# Fitting a nanobody to the helix and loop of a PepSY domain

How does a binder grip a surface where small nonpolar side chains sit between charged ones? Burying the nonpolar parts is generally favorable, but a charge removed from water needs a partner in return. The target here, a PepSY domain-containing protein from Hyphomicrobiales, poses this problem along a helix bearing alanines, glutamates and a lysine, and in a neighboring loop.

Target sequence: MIRSITASAIFASTALFAGAAFADGRPPTAEETTAVTAALTKAGFSKWGKVEFEDGKWEVDDAIGADGKKYDVDLSATDMSVIKQKIDND

Starting nanobody (VHH): EVQLVESGGGLVQPGGSLRLSCAASGFDFELAIMSWVRQAPGKGLEWIGRIGVAGRTIYNPSLQSLVTISRDNSKNTLYLQMNSLRAEDTATYYCARLNYATRRLDYWGQGTTVTVSS

The two are predicted to dock like this:
Amino acid sequence: MIRSITASAIFASTALFAGAAFADGRPPTAEETTAVTAALTKAGFSKWGKVEFEDGKWEVDDAIGADGKKYDVDLSATDMSVIKQKIDND
Amino acid sequence: EVQLVESGGGLVQPGGSLRLSCAASGFDFELAIMSWVRQAPGKGLEWIGRIGVAGRTIYNPSLQSLVTISRDNSKNTLYLQMNSLRAEDTATYYCARLNYATRRLDYWGQGTTVTVSS
Repeated sequence: MIRSITASAIFASTALFAGAAFADGRPPTAEETTAVTAALTKAGFSKWGKVEFEDGKWEVDDAIGADGKKYDVDLSATDMSVIKQKIDND
Repeated sequence: EVQLVESGGGLVQPGGSLRLSCAASGFDFELAIMSWVRQAPGKGLEWIGRIGVAGRTIYNPSLQSLVTISRDNSKNTLYLQMNSLRAEDTATYYCARLNYATRRLDYWGQGTTVTVSS
């Protein structure tokens, strides 16, 4: 168990504590962005739009698949596996 | 199932070096943030450091001169290199995985014991 989650110096992640009462998504930290990028690339997406953490998962807008089509993608909060992808019918 | 198995512990003389390994299975190791934690006999848990997906490391400042964390994604293995060991480094060493949702360490290995003694 990491005991010192209350570290105070820099806070890319401080929104996590302040925003927990609302259903607002938060942006990923730099470290989380690296993990999301690796997960999406491994899943075959070449680029994507907004990434936010909401409702216990990573929500990714406008991910461009290998077929060139646009998807909304959800990644698992615990291990970054793809848990849902839905074609964005534009 | 998630499994983490530490190895490489044992008896080492003061001033010596040791490399611990942590074999991971049951999850996509290359996408995980991994940590090392130790517990000396009769003491609480002491965080050693972590390594991110791209290999960036963050260390406990009191230990950073003594330890190096690395990973080999092709072998699903996390490493802890320890140098210039002293009696106070005697502990059980655990690897653990960070849960992105809770930001807590959710899966731990059984630990490997390091004894530094002349």

All structures and binding effects described here are computed predictions, and experiments might show something different. Residues are numbered sequentially along each chain, without an antibody numbering scheme, and every mutation is in the binder.

All three binding loops take part at the start. In CDR1, Asp28 and Glu30 form salt bridges with target Lys42, Leu31 rests against target Ala38, Ala39 and Met80, and Ile33 meets target Glu31. In CDR2, Arg50 pairs with that same glutamate, and Val53 covers target Thr34 and Ala35. CDR3 reaches both the helix and the loop around target Ala77.

## CDR3 and the salt bridges to the helix

Round 1 changes Asp28 to Trp, Tyr100 to Ile and Arg103 to Leu, and the variant is predicted to bind worse. It cannot be placed reliably on the target, so its contacts are unknown. The mutations remove the charges that pair with target Lys42 and Glu32, along with a ring lying against target Ala35, Thr78 and Met80. Any of these losses could matter.

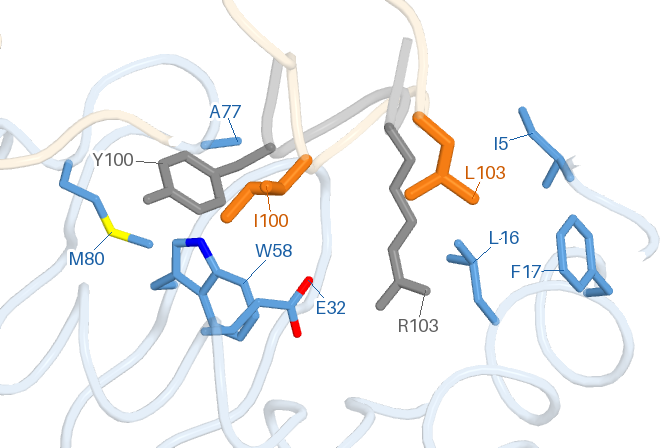
Tyr100 to Ile and Arg103 to Leu, overlaid on the earlier pose near target Glu32, Ala77 and Met80, with old side chains gray, new ones orange and target residues blue. Dashes in these pictures mark polar contacts in a single prediction; the discussion ignores those that don't recur across predictions.

Round 2 combines Arg50 to Asn, Ala101 to Ile and Arg103 to Asn, which together are predicted to weaken binding. No dependable arrangement of the complex emerges. Short, neutral asparagines cannot reproduce the salt bridges to target Glu31 and Glu32, and isoleucine adds bulk where the binder's backbone hydrogen-bonds to target Ala77. Their separate effects are unresolved.

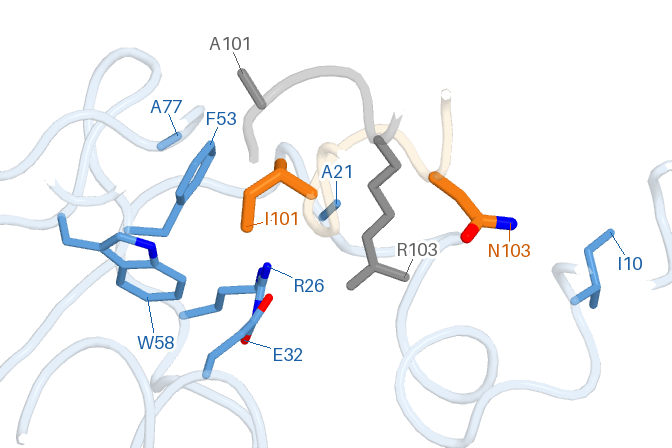
Arg103 to Asn and Ala101 to Ile, with target Arg26, Glu32 and Ala77.

In round 3, Asn99 to Ser, Tyr100 to Phe and Arg103 to Gly are together predicted to be harmless, though no improvement. The binder shifts, Ser99 only grazes target Thr78, and the salt bridge to target Glu32 disappears. Phe100 still lies against target Ala35 and Met80, and adds target Phe17, Glu32 and Ala77, with a backbone hydrogen bond to the last. These gains may offset the losses.

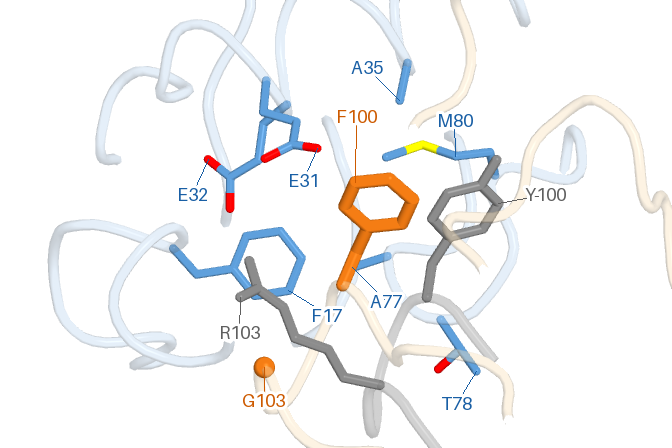
Tyr100 to Phe and Arg103 to Gly, with target Phe17, Glu32, Ala35 and Met80.

Round 4 makes Arg103 to Gly alone, and predicted binding is essentially unchanged. The arginine touches target Leu16 and pairs with target Glu32, but also sits near the like charge of target Arg26. Glycine, in a shifted pose, merely brushes target Phe17. Attraction and repulsion may roughly cancel here, which is a reason to judge a salt bridge together with its neighbors.

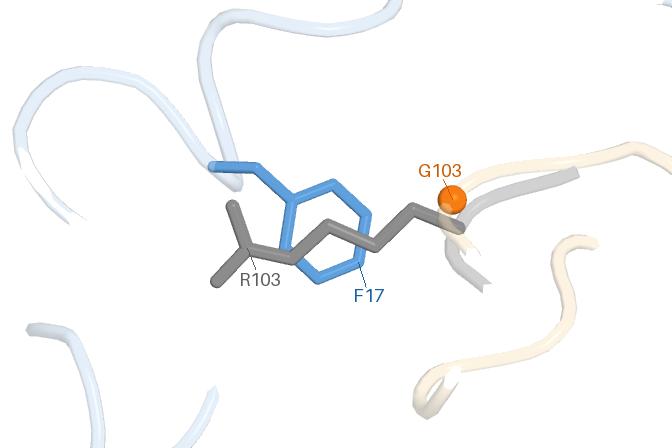
Arg103 to Gly near target Phe17, with the old binder overlaid on the new pose.

Round 5 brings Ala101 to Ile, Arg103 to Ser and Arg104 to Tyr, a set predicted to be harmful. The modelled placement is too uncertain to interpret. Since Arg103 seems dispensable and Arg104 has no stable contact, suspicion falls on the added bulk beside target Ala77, though this round does not isolate it. The starting sequence remains the working design.

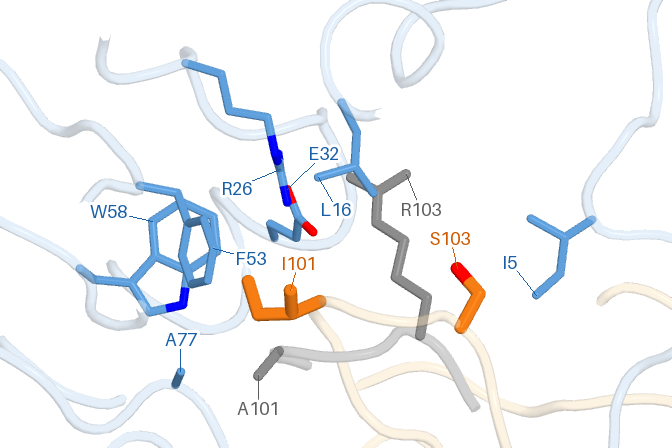
Ala101 to Ile and Arg103 to Ser, overlaid on the earlier pose near target Arg26, Glu32 and Ala77.

## The rim of the interface

Round 6 changes Ile58 to Tyr in CDR2 and is predicted to strengthen binding. Isoleucine makes no lasting contact, whereas the longer tyrosine just reaches target Glu31. The binder also moves: Tyr100 and Ala101 gain backbone hydrogen bonds to target Arg26, Ala101 meets target Phe53, and Val53 leaves target Thr34. The benefit may owe more to this repositioning than to the tyrosine's light touch. Tyr58 joins the working design.

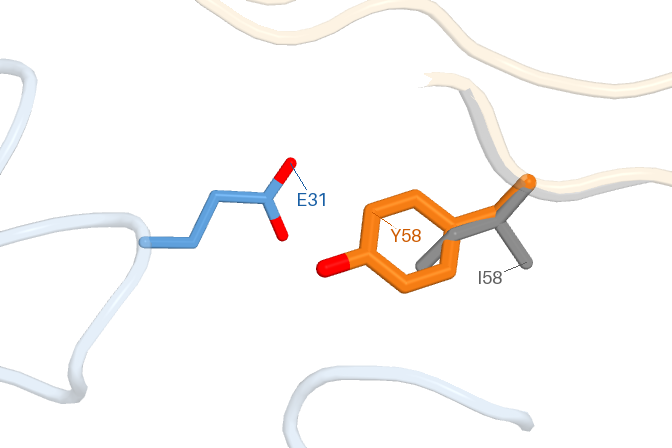
Ile58 to Tyr near target Glu31, with the old binder overlaid on the new pose.

With Ala32 to Ile in round 7, the nanobody is predicted to bind better. This CDR1 alanine has no steady partner, but isoleucine reaches target Asp79. As the pose adjusts, Tyr100 settles against target Ala77 and the hydrogen bonds to target Arg26 are lost. The larger side chain plausibly fills spare room beside the target loop, and it is carried forward.

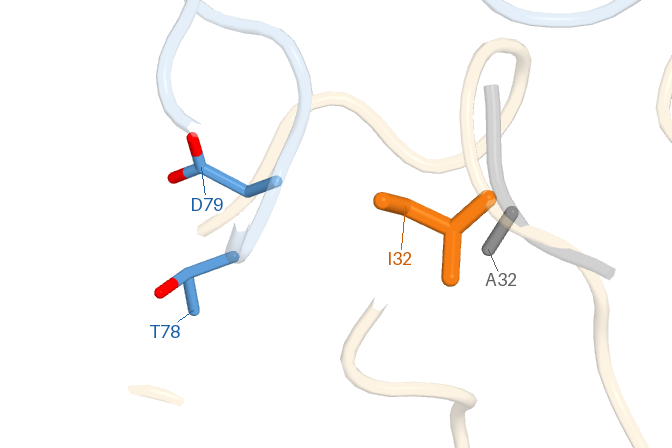
Ala32 to Ile beside target Thr78 and Asp79.

Round 8 combines Leu98 to Phe, Arg103 to Gly and Arg104 to Glu, and the set is predicted to be helpful. The pose shifts, yet Phe98 skims target Thr78 just as leucine does, and neither Gly103 nor Glu104 holds a contact. Losing Arg103 removes both its pairing with target Glu32 and its proximity to target Arg26. The contacts do not explain the gain, and no single mutation can be credited. All three enter the working design.

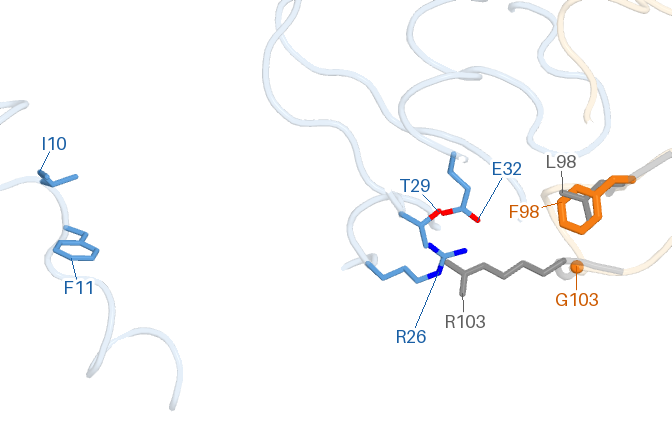
Arg103 to Gly and Leu98 to Phe, with target Arg26, Thr29 and Glu32.

Ile32 to Leu, Asn99 to Ser and Asp106 to Thr follow in round 9, and are predicted to weaken binding. Leu32 still meets target Asp79, and Val53 regains target Thr34. However, Ser99 only brushes target Ala77 and Thr78, where asparagine sits firmly against the threonine, and position 106 loses its faint contact with that residue. A looser fit along the loop may be responsible, and the set is dropped.

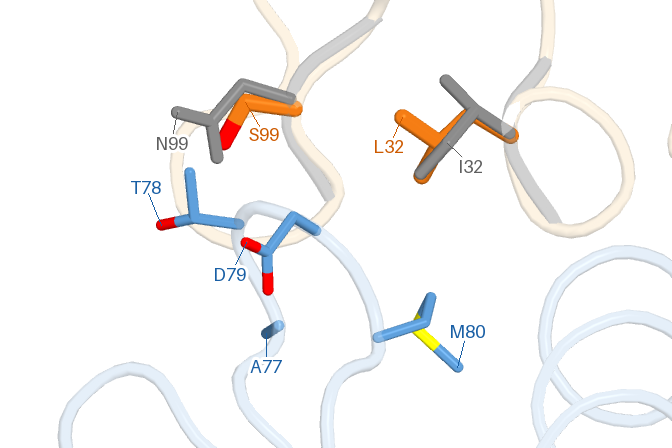
Ile32 to Leu and Asn99 to Ser near target Thr78 and Asp79, with the old binder overlaid on the new pose.

## Around the target loop, from Ala77 to Met80

Round 10 makes Ala101 to Ile by itself, and the variant is predicted to bind far worse. In the working design, both Tyr100 and Ala101 hydrogen-bond to target Ala77, backbone to backbone. Isoleucine touches target Phe22, Ala77 and Thr78, but the binder shifts, those bonds break, and Asn99 leaves target Thr78. A branched side chain probably keeps the backbones from approaching closely enough.

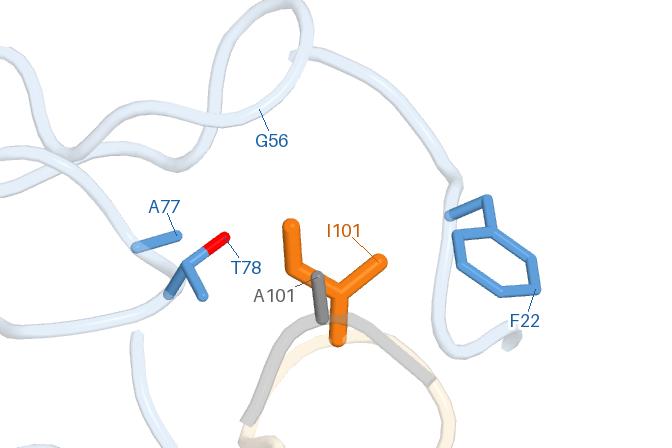
Ala101 to Ile near target Phe22, Ala77 and Thr78, with the old binder overlaid on the new pose.

In round 11, Tyr100 to Ile is predicted to weaken binding greatly. Tyrosine spans helix and loop, touching target Ala35, Ala77 and Met80. Isoleucine instead lies against target Glu31 and Glu32, poor partners for a hydrocarbon. The backbone bonds to target Ala77 vanish, as does the contact of Asn99 with target Thr78, suggesting that the ring helps seat the whole CDR3 tip.

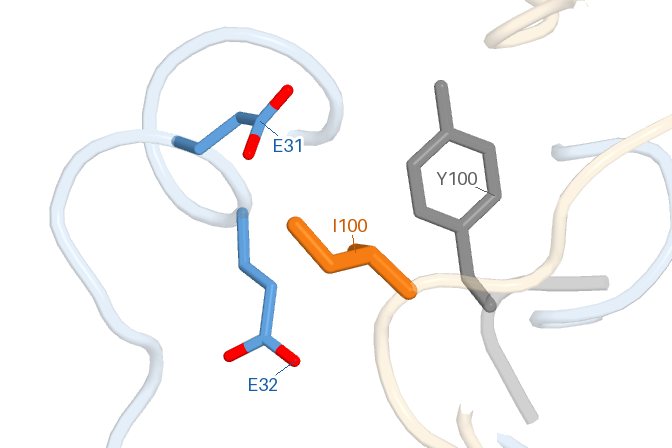
Tyr100 to Ile near target Glu31 and Glu32, with the old binder overlaid on the new pose.

Round 12 shortens Ile32 to Val, a mutation predicted to be very harmful. Valine still contacts target Asp79, although the pose moves. The contacts alone do not account for so large an effect from one carbon, but the full reach of isoleucine may help set the binder's position. Ile32 stays.

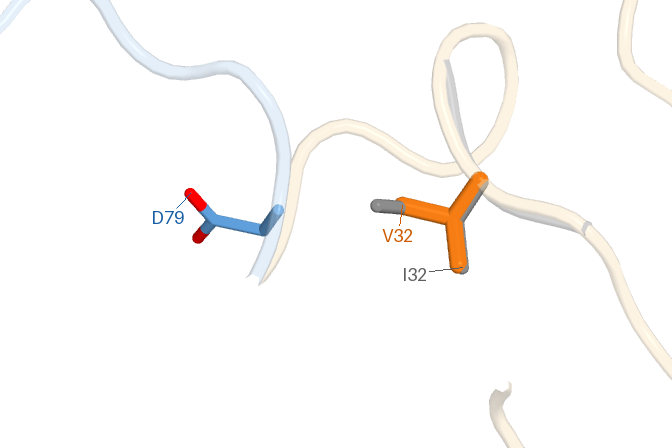
Ile32 to Val beside target Asp79, with the old binder overlaid on the new pose.

Round 13 changes Ala101 to Tyr, and the result is predicted to bind much worse. Tyr101 keeps the backbone bond to target Ala77 and adds contacts with target Phe22, Phe53 and Gly56. Its neighbor Tyr100, however, comes away from target Ala77 and bonds to the backbone of target Thr78 instead. The extra contact apparently cannot repay this slip along the loop.

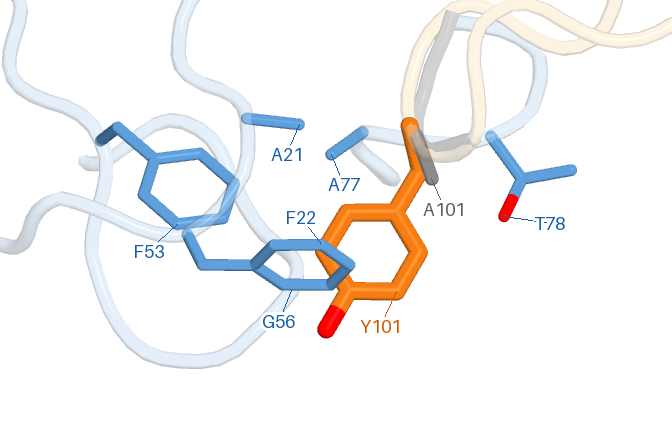
Ala101 to Tyr near target Phe22, Phe53, Gly56 and Ala77, with the old binder overlaid on the new pose.

Tyr100 to Phe, in round 14, is predicted to leave binding about the same. Despite a shift in pose, phenylalanine preserves the contacts with target Ala35, Ala77 and Met80 and the backbone bond, and also touches target Glu32. The two side chains differ only by a hydroxyl, so the ring seems to be the useful part. The working design keeps tyrosine.

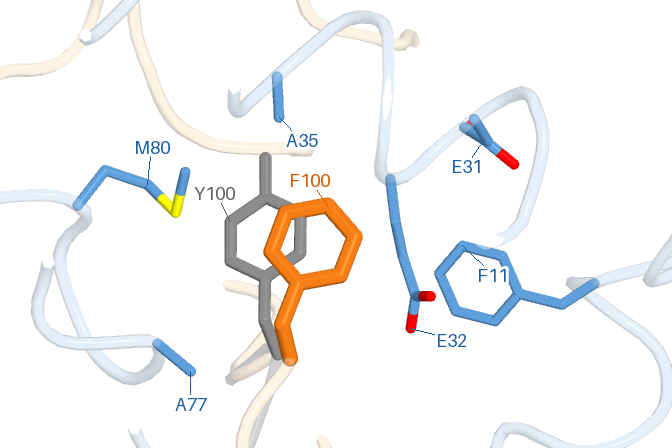
Tyr100 to Phe near target Glu32, Ala35, Ala77 and Met80, with the old binder overlaid on the new pose.

Round 15 introduces Ala101 to Trp, which is predicted to weaken binding sharply. Like tyrosine, tryptophan reaches target Phe22, Phe53 and Gly56 while keeping its backbone bond. Tyr100 gains a backbone bond to target Thr78 but no longer nestles against target Ala77. That loss accompanies isoleucine, tyrosine and tryptophan alike, suggesting that bulk at position 101 unseats its neighbor.

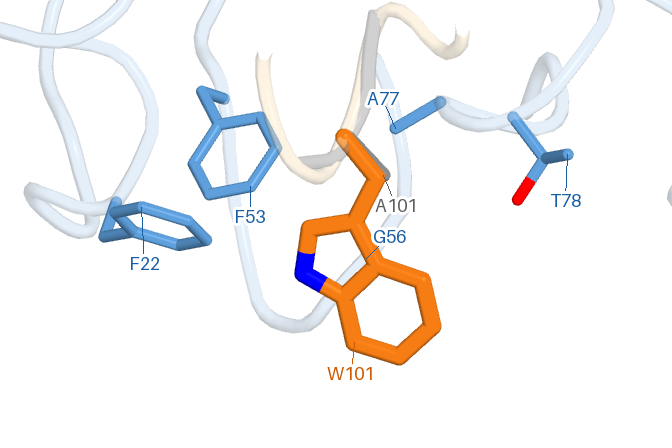
Ala101 to Trp near target Phe22, Phe53, Ala77 and Thr78, with the old binder overlaid on the new pose.

For Tyr100 to Ser in round 16, the prediction is much weaker binding. Serine retains the contact and backbone bond with target Ala77 but loses target Ala35 and Met80. New contacts in the shifted pose, including a hydrogen bond from Asn99 to target Thr78, do not compensate. Backbone pairing appears insufficient without a ring to cover the nonpolar patch.

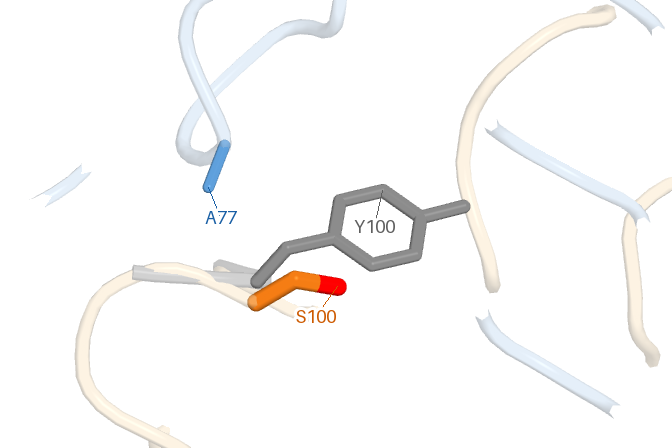
Tyr100 to Ser beside target Ala77, with the old binder overlaid on the new pose.

## The Lys42 end of the target helix and the adjoining loop

Round 17 combines Asp28 to Glu, Leu31 to Phe and Asn99 to Asp, and the variant is predicted to bind far worse. With no trustworthy pose, only the old contacts offer clues. Glutamate lengthens a partner of target Lys42, phenylalanine may crowd target Ala38, Ala39 and Met80, and aspartate brings a charge beside target Thr78. These possibilities cannot be separated.

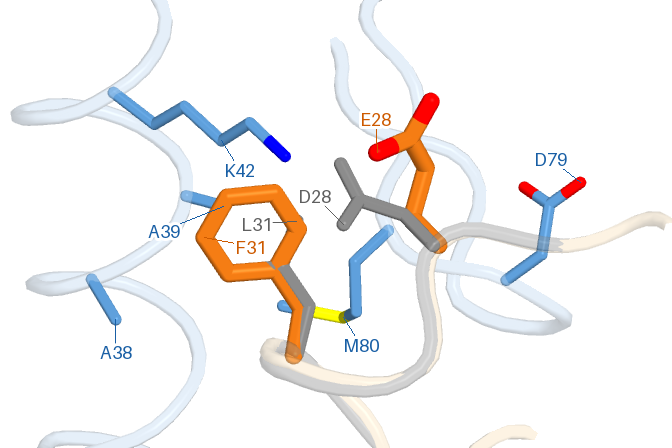
Leu31 to Phe and Asp28 to Glu, overlaid on the earlier pose near target Ala38, Ala39, Lys42 and Met80.

In round 18, Glu30 to Asp, Tyr100 to Pro and Ala101 to Leu are predicted to be severely harmful. The binder's placement is again uncertain. Aspartate shortens the reach toward target Lys42, proline removes both the aromatic ring and a backbone NH, and leucine enlarges position 101. Earlier single mutations make the CDR3 changes likely contributors, and the working design stays as it is.

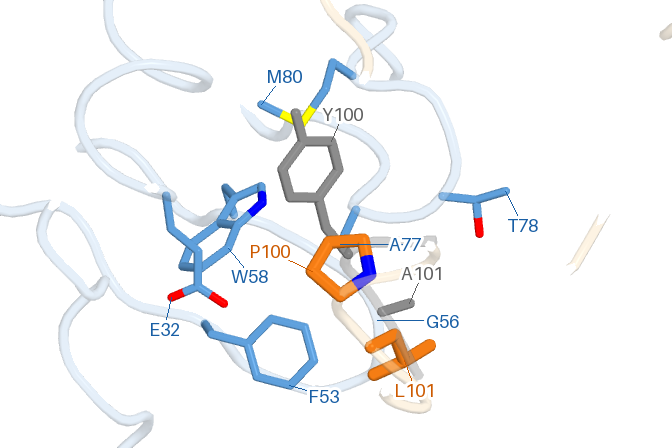
Tyr100 to Pro and Ala101 to Leu, overlaid on the earlier pose near target Ala77, Thr78 and Met80.

## The whole interface

The best design is the one from round 8, carrying Ala32 to Ile, Ile58 to Tyr, Leu98 to Phe, Arg103 to Gly and Arg104 to Glu. It is predicted to bind far better than the start, and its interface is modelled with confidence.

Final sequence: EVQLVESGGGLVQPGGSLRLSCAASGFDFELIIMSWVRQAPGKGLEWIGRIGVAGRTYYNPSLQSLVTISRDNSKNTLYLQMNSLRAEDTATYYCARFNYATGELDYWGQGTTVTVSS

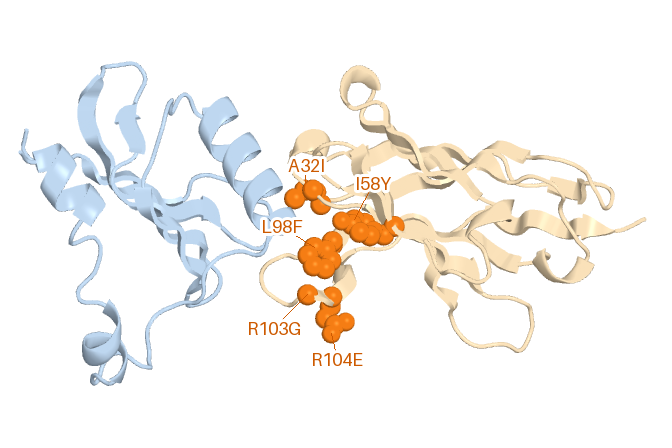
The final complex, with the target pale blue, the binder pale orange and side chains that differ from the start as orange spheres.

The predictions favor a CDR3 tip whose backbone pairs with target Ala77. Binder position 100 needs an aromatic ring, tyrosine or phenylalanine, against target Ala35 and Met80, while position 101 does best as a small alanine. At the rim, they favor Ile32 against target Asp79 and tyrosine at binder position 58. Phe98, Gly103 and Glu104 are favored as a group.

Around this core, the best design retains Asp28 and Glu30 facing target Lys42, Arg50 facing target Glu31, Asn99 against target Thr78, and nonpolar Leu31, Ile33 and Val53 along the helix, although none of these is tested alone. The predictions argue against enlarging position 101, removing the ring at 100 or trimming Ile32 to valine. On this target, added contacts appear to be a poor trade when they move the CDR3 tip from its seat on the loop.